# Substitutions in a nanobody against ATP synthase subunit delta

The target is ATP synthase subunit delta from an unclassified Gemmatimonas. The site is mainly a helical surface, with hydrophobic side chains among charged and polar ones. All structures and binding outcomes here are computed, not measured.

Target sequence: MQETTVARSYAEALLDLAVADGEPELYAGLLRQFVGLLETEPEIRAFLETPRIEPDEKKRVISEVLAGKIPDRLLRFLLVVIDKRRQRLLPSIAAEFSDLVDEHSGRVRVEITTAAEPDEALQAELSRRLGQVFEREVLPRYRVNPRIIGGIIVRVGDRILDGSIRHRLQMLRRSLMKAELE

Starting nanobody: QVQLVESGGGLVQAGDSLTLSCAASGRTVRDLNMGWFRQHPGKEREFVASIDGVRGSTYYADSVKGRFTISRDDVKNMVYLQMNSLKPEDTAVYYCAAGFLPDNLRIPESYDYWGQGTQVTVSS

Modelled complex:
Amino acid sequence: MQETTVARSYAEALLDLAVADGEPELYAGLLRQFVGLLETEPEIRAFLETPRIEPDEKKRVISEVLAGKIPDRLLRFLLVVIDKRRQRLLPSIAAEFSDLVDEHSGRVRVEITTAAEPDEALQAELSRRLGQVFEREVLPRYRVNPRIIGGIIVRVGDRILDGSIRHRLQMLRRSLMKAELE
Amino acid sequence: QVQLVESGGGLVQAGDSLTLSCAASGRTVRDLNMGWFRQHPGKEREFVASIDGVRGSTYYADSVKGRFTISRDDVKNMVYLQMNSLKPEDTAVYYCAAGFLPDNLRIPESYDYWGQGTQVTVSS
């Protein structure tokens, strides 16, 4: 089974818990913060990932740090991941879960690459036009790559493959290429 | 590693307004709890304001509540402190701070990364 399929299965289970608590966005934010800690602090990540420390000890430490600070169901979810020795998947689980929460909330996440830093007016216009394309609230993330050809690149996660949306994205991309973006 | 750089400090007169900026790098501010602290001459750092990364909830010290506003711009990866109706007792070095994980966002121990500070001086 591919890692993305396993990570998606954990993320779907977590969504059920988060919705049952009425807090899917809280769960997504807290999981992203925890993964951000692991990605920024290699010694903490190494502690969780080393096979030389038993799962019970890892769980004890994680419980001491997080109990009472995050929802109990989220804490228990993290402990299950450690029990199953799947903590290496936590970044993938967090990414899949954030996508699921956005889908649950009716939002769509887009990555926008431009040749030059977009000013506030351009960002607002892109958000408005992309919102029209997706008929949803758009969560844009901007990247600058001076080497791109043709003004902008818009990337949407693999799960948006509707032919109508693809067509409207193509029309939007053509329109933006004519607008002399840098 | 998360790096934080403050700007916008300076000398102003009582009653003036000033906006401090904190530029973050190494991580998006939406993944971080962010705070402003200040240090008066000869004293320990004290809490000014914070914003929770998860819900965007804001918290303020009683001494600045109603006068100061913390906000963030996830696109520019910036955190701001808008300071209105400044008083001489607001004179201090102001520090931007960042941390992961939910904790008490009013204490310095909840923050792992700190800027180098920017001086704000309010003359009477």
């Amino acid at each position: 089974m591919q890692e993305t399929t396993v990570a998606r299965s954990y993320a779907e289970a977590l969504l059920d818990l988060a919705v049952a608590d009425g807090e899917p966005e809280l769960y997504a934010g807290l999981l992203r913060q925890f993964v951000g800690l692991l990605e920024t602090e290699p010694e903490i990540r190494a502690f969780l990932e080393t096979p030389r420390i038993e799962p019970d000890e890892k769980k004890r430490v994680i419980s001491e740090v997080l109990a009472g600070k995050i929802p109990d169901r989220l804490l228990r979810f993290l402990l299950v991941v450690i029990d199953k020795r799947r903590q290496r998947l936590l970044p993938s689980i967090a990414a899949e879960f954030s996508d699921l929460v956005d889908e649950h909330s009716g939002r769509v996440r887009v990555e926008i690459t431009t040749a030059a830093e977009p000013d506030e007016a351009l960002q607002a216009e892109l958000s408005r036009r992309l919102g029209q394309v997706f008929e949803r609230e758009v969560l844009p993330r901007y990247r600058v790559n001076p080497r791109i050809i043709g003004g902008i690149i818009v990337r949407v996660g693999d799960r948006i493959l509707d032919g109508s949306i693809r067509h409207r994205l193509q029309m939007l991309r053509r329109s933006l290429m004519k607008a002399e973006l840098e | 590693q998360v790096q934080l750089v403050e700007s916008g400090g300076g000398l102003v007169q009582a009653g003036d307004s000033l906006t401090l900026s904190c530029a973050a790098s190494g991580r998006t501010v939406r993944d971080l709890n962010m705070g402003w602290f200040r240090q008066h001459p000869g004293k320990e750092r004290e809490f000014v304001a914070s914003i929770d990364g998860v819900r965007g909830s804001t918290y303020y010290a009683d001494s600045v509540k109603g006068r100061f506003t913390i906000s963030r711009d996830d696109v520019k990866n910036m955190v701001y402190l808008q300071m209105n109706s400044l008083k001489p007792e607001d004179t201090a070095v102001y520090y931007c701070a960042a941390g992961f994980l939910p904790d008490n966002l009013r204490i310095p121990e909840s923050y792992d990364y700190w800027g180098q500070g920017t001086q704000v001086t309010v003359s009477s």

Numbering is sequential along each chain and follows no antibody scheme. Substitutions are always in the binder, and each mutant is built on and compared with the working design, the best so far.

At the start, the binder's CDR3 residues F100, L101 and P102 cover a patch that includes target L30, F34, L37 and L66, while V54 in CDR2 lies against target L26 and G29. Binder R27, D31, R55 and D103 form salt bridges with target E39, R32, E23 and K69, respectively.

## Mutant 1

Problem: What does V54->I + D103->Y do, in CDR2 and CDR3?

Solution: The pair is predicted to weaken binding. V54 originally touches target L26, G29, L30 and Q33, and D103 pairs with target K69. The mutant has no reliable pose, so the effects of added bulk and lost charge cannot be separated.

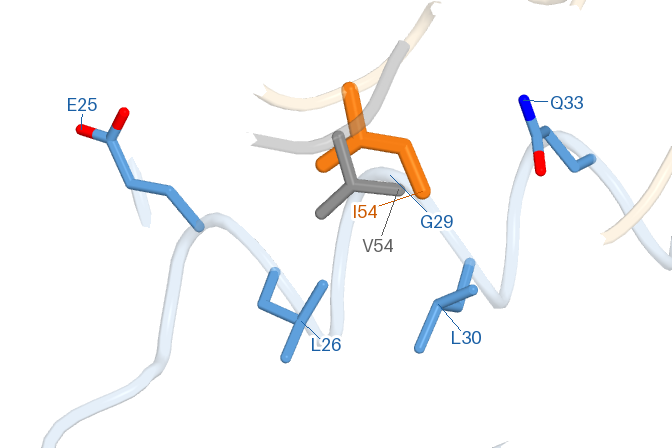
V54->I near target L26, G29, L30 and Q33, with the old side chain gray, the new one orange and target residues blue. Throughout, dashed lines are the polar contacts of just the one model drawn; only those that persist from model to model count as bonds in the text.

## Mutant 2

Problem: How does D103->Y fare alone?

Solution: Predicted affinity is lower. Tyrosine rests against target K69 but cannot keep the salt bridge, a plausible cost here. Nearby, binder L101 trades target L37 for Q33, and binder P102 leaves target K69.

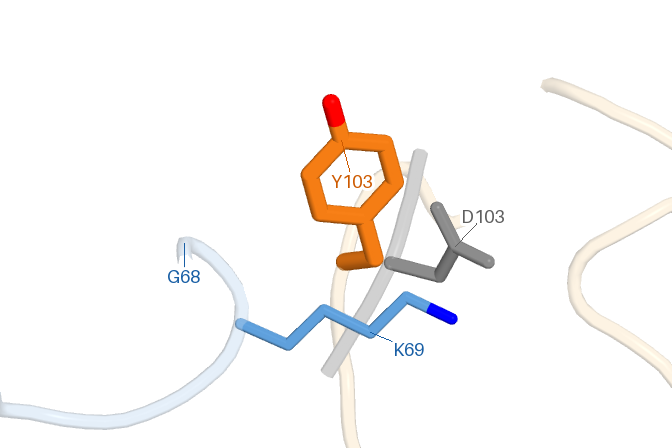
D103->Y beside target G68 and K69.

## Mutant 3

Problem: What follows from F100->Y in CDR3?

Solution: This mutant is predicted to bind more weakly. The ring still meets target Q33, G36 and L37 but loses T40. The added hydroxyl finds no hydrogen-bond partner on the target and may displace the ring.

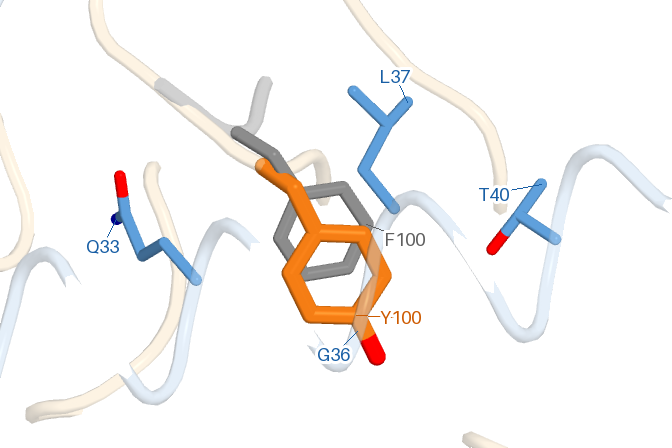
F100->Y with target Q33, G36, L37 and T40.

## Mutant 4

Problem: What is the effect of R27->H + D31->N in CDR1?

Solution: Predicted affinity is about unchanged. The salt bridges to target E39 and R32 disappear: H27 only grazes target G36 and T40, while N31 makes a backbone hydrogen bond with target Q33. Binder F100 gains such a bond too, which may help offset the losses.

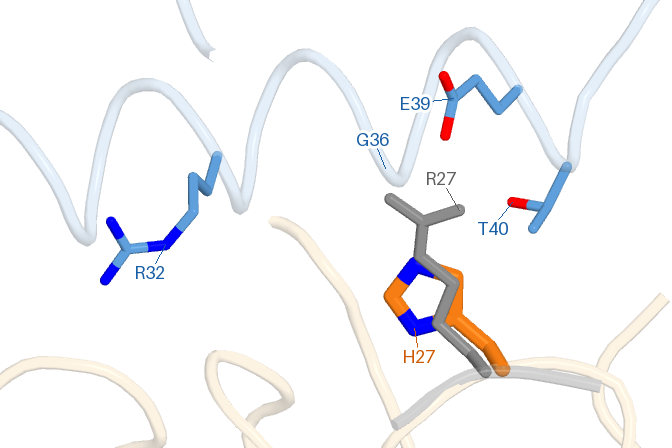
R27->H near target R32, G36, E39 and T40.

## Mutant 5

Problem: How does the complex respond to R30->W in CDR1?

Solution: Predicted affinity is far lower. R30 has no persistent target contact to lose, and the mutant cannot be placed reliably, so the contacts offer no explanation. The bulky indole might crowd the target or reshape the loop.

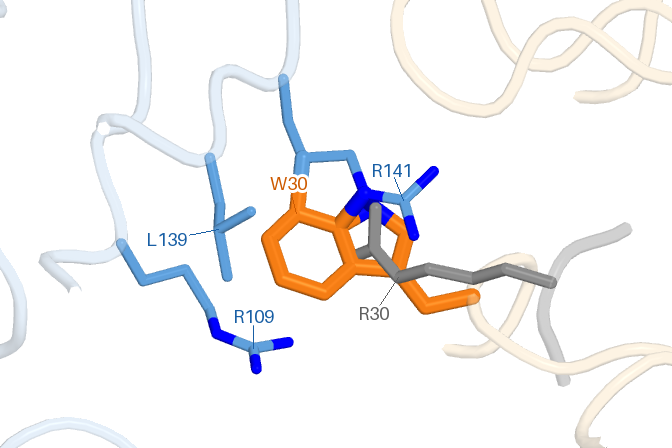
R30->W near target R109, L139 and R141.

## Mutant 6

Problem: What happens with D103->Y + I107->G, both in CDR3?

Solution: Together they are predicted to destabilize the complex. Y103 again replaces the salt bridge to target K69 with packing, and binder P102 loses target K69 and I70. Position 107 makes no steady contact with either side chain. The result resembles that of D103->Y alone.

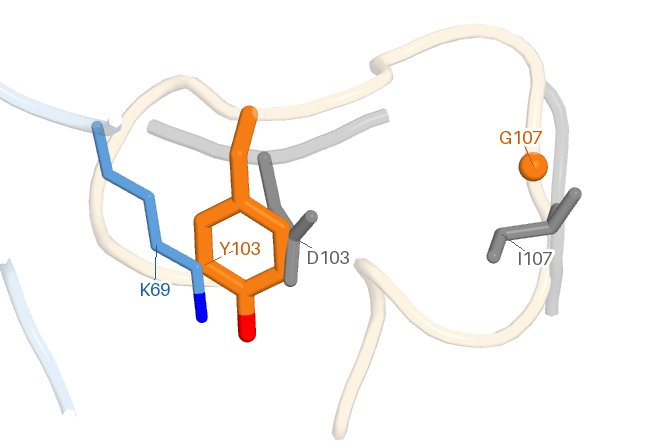
D103->Y + I107->G, shown with target K69.

## Mutant 7

Problem: What does F100->N do?

Solution: It is predicted to be harmless, with no clear gain. Of phenylalanine's partners, target Q33, G36, L37 and T40, the smaller asparagine keeps only L37. Binder R27 leaves target E39 and hydrogen-bonds to target T40 and the G36 backbone, perhaps compensating for the missing ring.

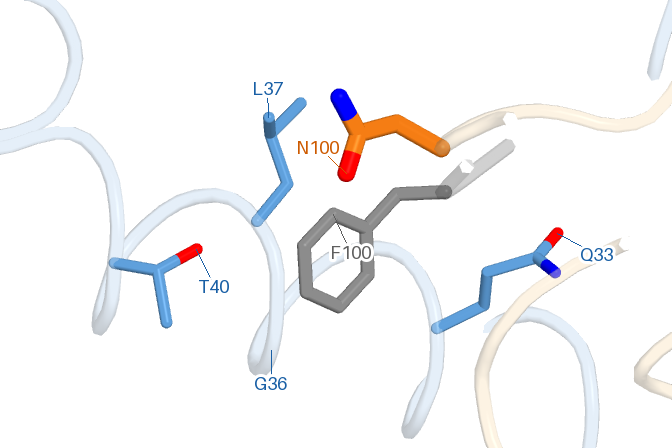
F100->N with target Q33, G36, L37 and T40.

## Mutant 8

Problem: How does D31->N + V54->I compare with the working design?

Solution: Binding is predicted to be weaker. The pair removes the charge facing target R32 and enlarges the side chain against target L26, G29, L30 and Q33. With no dependable pose, the cause remains open.

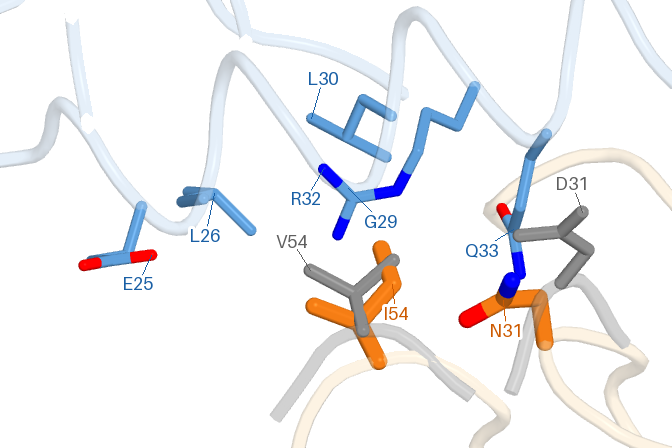
V54->I + D31->N near target L26, G29, L30, R32 and Q33.

## Mutant 9

Problem: What does R27->H do alone?

Solution: Predicted affinity is higher, and H27 enters the working design. Histidine gives up the salt bridge to target E39 but still lies against target G36, and binder D31 gains a backbone hydrogen bond with target Q33. The compact ring may let CDR1 settle closer to the helix, where glycine leaves room.

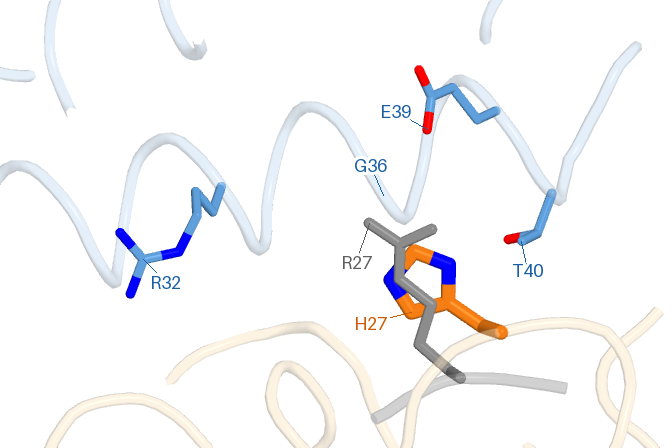
R27->H near target R32, G36, E39 and T40.

## Mutant 10

Problem: With H27 in place, what does D31->N + V54->I do?

Solution: The pair is predicted to be harmful. N31 keeps the backbone bond with target Q33 but loses both packing and the salt bridge with target R32. I54 touches the same residues as valine, so it seems to add little in return.

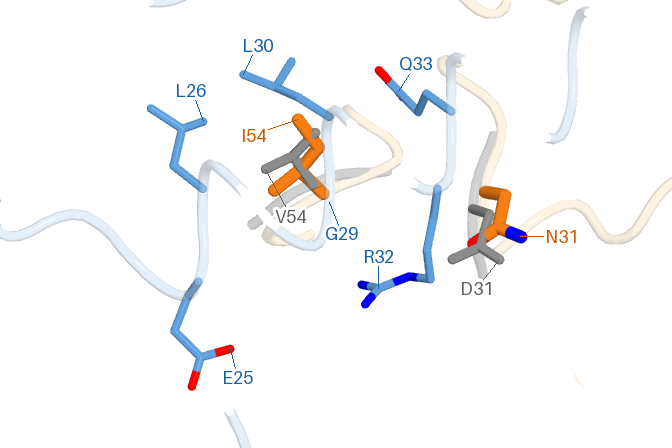
V54->I + D31->N near target L26, G29, L30, R32 and Q33.

## Mutant 11

Problem: What comes of N33->S + G53->S, in CDR1 and CDR2?

Solution: Predicted affinity falls. Binder N33 hydrogen-bonds to target Q33, whereas the shorter serine scarcely reaches it. Position 53 only brushes that glutamine before and after. Binder D31 also loses its backbone bond there, though binder L101 gains one. Disturbed bonding around target Q33 is a plausible cause, but neither substitution is isolated.

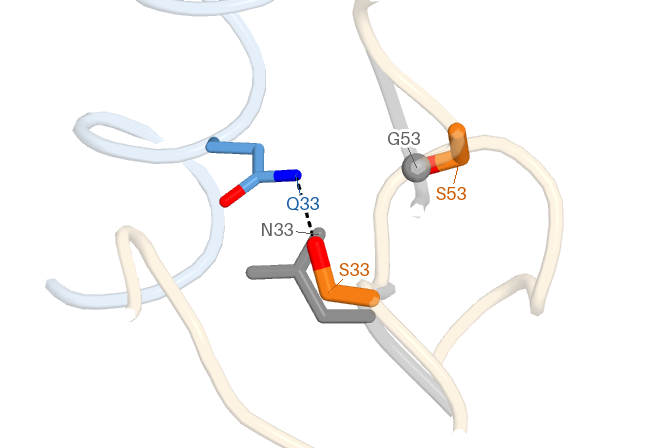
N33->S + G53->S around target Q33.

## Mutant 12

Problem: What is the effect of V54->K + Y113->G, in CDR2 and CDR3?

Solution: The mutant is predicted to bind much more weakly, and no trustworthy pose emerges. Lysine brings a charge to where valine meets target L26 and L30, and glycine removes the side chain that hydrogen-bonds to target E41. Either could be responsible.

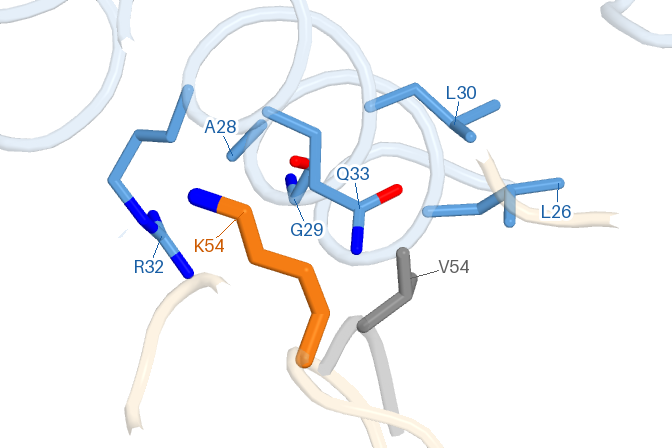
V54->K, laid onto the earlier design's pose, near target L26, G29, L30 and Q33.

## Mutant 13

Problem: How does D31->N + D103->Y fare alongside H27?

Solution: It is predicted to strengthen binding, and both substitutions join the working design. N31 loses the salt bridge but hydrogen-bonds to the backbone of target R32, packs against R32 and Q33, and keeps the backbone bond with Q33. Y103 exchanges charge pairing with target K69 for packing, while binder L101 gains a backbone bond with target Q33.

Only Y103 distinguishes this sequence from mutant 4. Tyrosine therefore appears helpful alongside H27 and N31, despite its predicted harm in the starting design, perhaps because the loops now fit differently around target Q33.

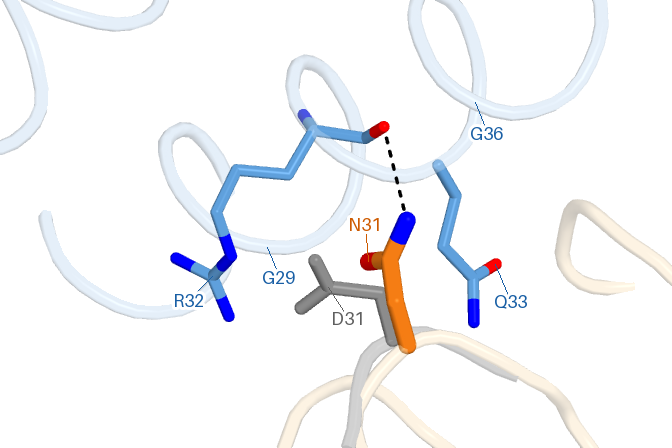
D31->N with target G29, R32, Q33 and G36.

## Mutant 14

Problem: What happens when F100->L + L101->F swaps these CDR3 neighbors?

Solution: The swap is predicted to destabilize the complex greatly, leaving no reliable pose. Beforehand, F100 spans target Q33, G36, L37 and T40, and L101 meets target Q33 and F34. Both positions stay hydrophobic, which suggests that shape matters at one or both.

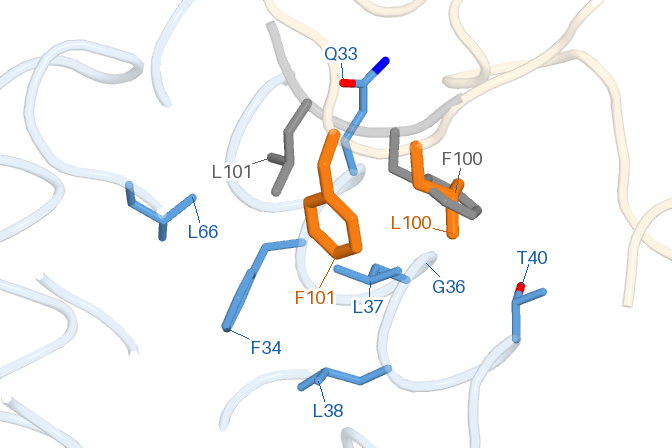
L101->F + F100->L, laid onto the earlier design's pose, near target Q33, F34, L37, T40 and L66.

## Mutant 15

Problem: What does V54->I + I107->G do?

Solution: The mutant is predicted to bind more tightly and becomes the working design. Valine here touches target L26, G29 and L30, and the longer isoleucine also reaches Q33, although binder L101 loses its packing against target Q33 and F34. Position 107 still has no steady contact, but glycine could alter the loop's shape. Neither substitution can claim the gain alone, and the earlier I54 mutants suggest that context matters.

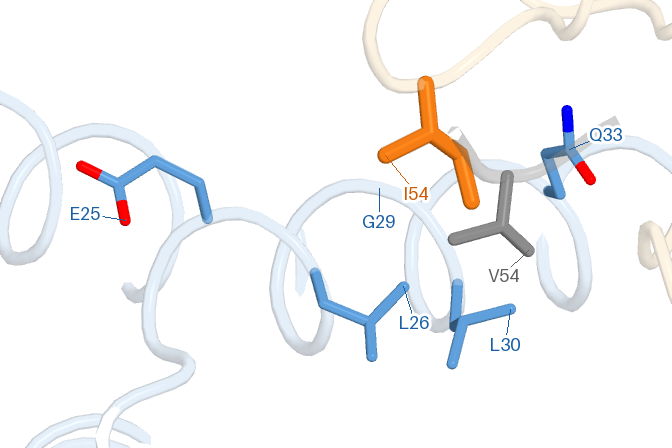
V54->I near target E25, L26, G29, L30 and Q33.

## Mutant 16

Problem: What follows from F100->L + Y103->L?

Solution: Predicted affinity drops sharply, and the pose becomes uncertain. Leucines replace the rings lying against target Q33, G36, L37 and T40, and against target K69. F100->L also appears in mutant 14, making it a suspect, but it is never tested alone.

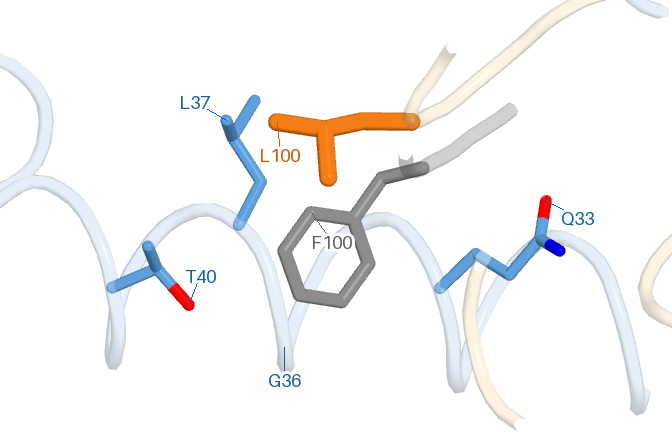
F100->L with target Q33, G36, L37 and T40.

## Mutant 17

Problem: What does Y113->N do?

Solution: This substitution is predicted to be very harmful, and the mutant has no reliable pose. Y113 packs against target T40 and hydrogen-bonds to target E41. Asparagine is polar too, but probably too short to do both jobs. Loss of this tyrosine could also account for mutant 12.

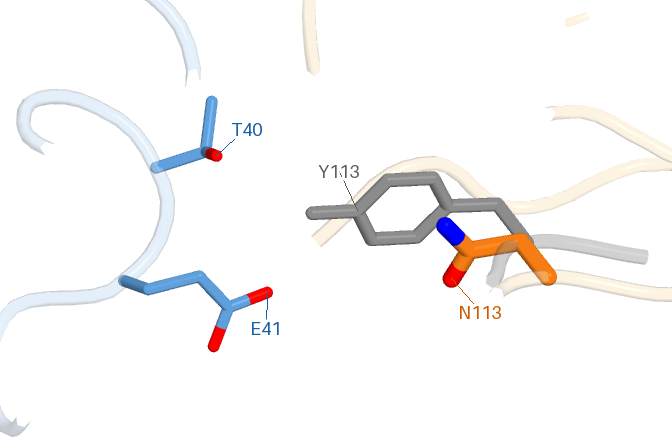
Y113->N beside target T40 and E41.

## What this target wants from a binder

The best design is mutant 15, carrying R27->H + D31->N + V54->I + D103->Y + I107->G. Its modelled interface is confident, and its predicted affinity is far higher than the starting nanobody's.

Final sequence: QVQLVESGGGLVQAGDSLTLSCAASGHTVRNLNMGWFRQHPGKEREFVASIDGIRGSTYYADSVKGRFTISRDDVKNMVYLQMNSLKPEDTAVYYCAAGFLPYNLRGPESYDYWGQGTQVTVSS

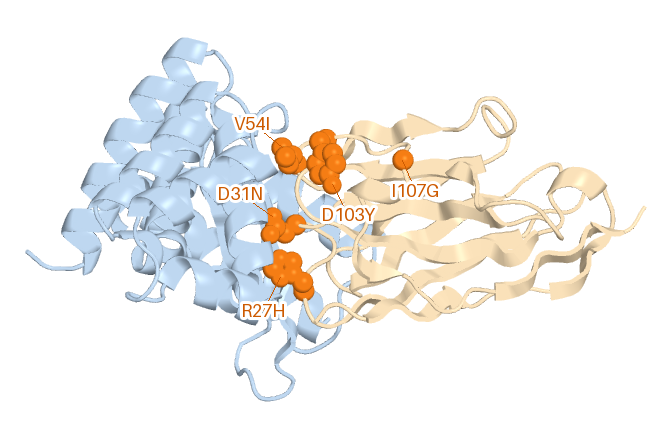
The final complex, with the target pale blue, the binder pale orange and side chains that differ from the start as orange spheres.

The predictions favor a close fit around target Q33, with hydrogen bonds from binder N31, N33 and the L101 backbone. Beside these, they favor compact H27 against target G36, a branched hydrophobic residue at binder 54 against target L26 and L30, and Y113 reaching target T40 and E41. Binder F100 covers target Q33, G36, L37 and T40, although asparagine is tolerated in the starting design, and binder P102 meets target L30.

Salt bridges appear negotiable. Binder R55 keeps its pairing with target E23, but those to target E39, R32 and K69 are gone. N31 and Y103 are favored together alongside H27, and I54 and G107 as a pair on top of those, so none should be assumed to help alone.

The predictions argue against shortening binder Y113 and against W30, even though binder R30 ends up near the like charges of target R109 and R141. They also disfavor Y100 and, with individual blame unresolved, the mutants containing L100, F101, L103, K54, or S33 with S53.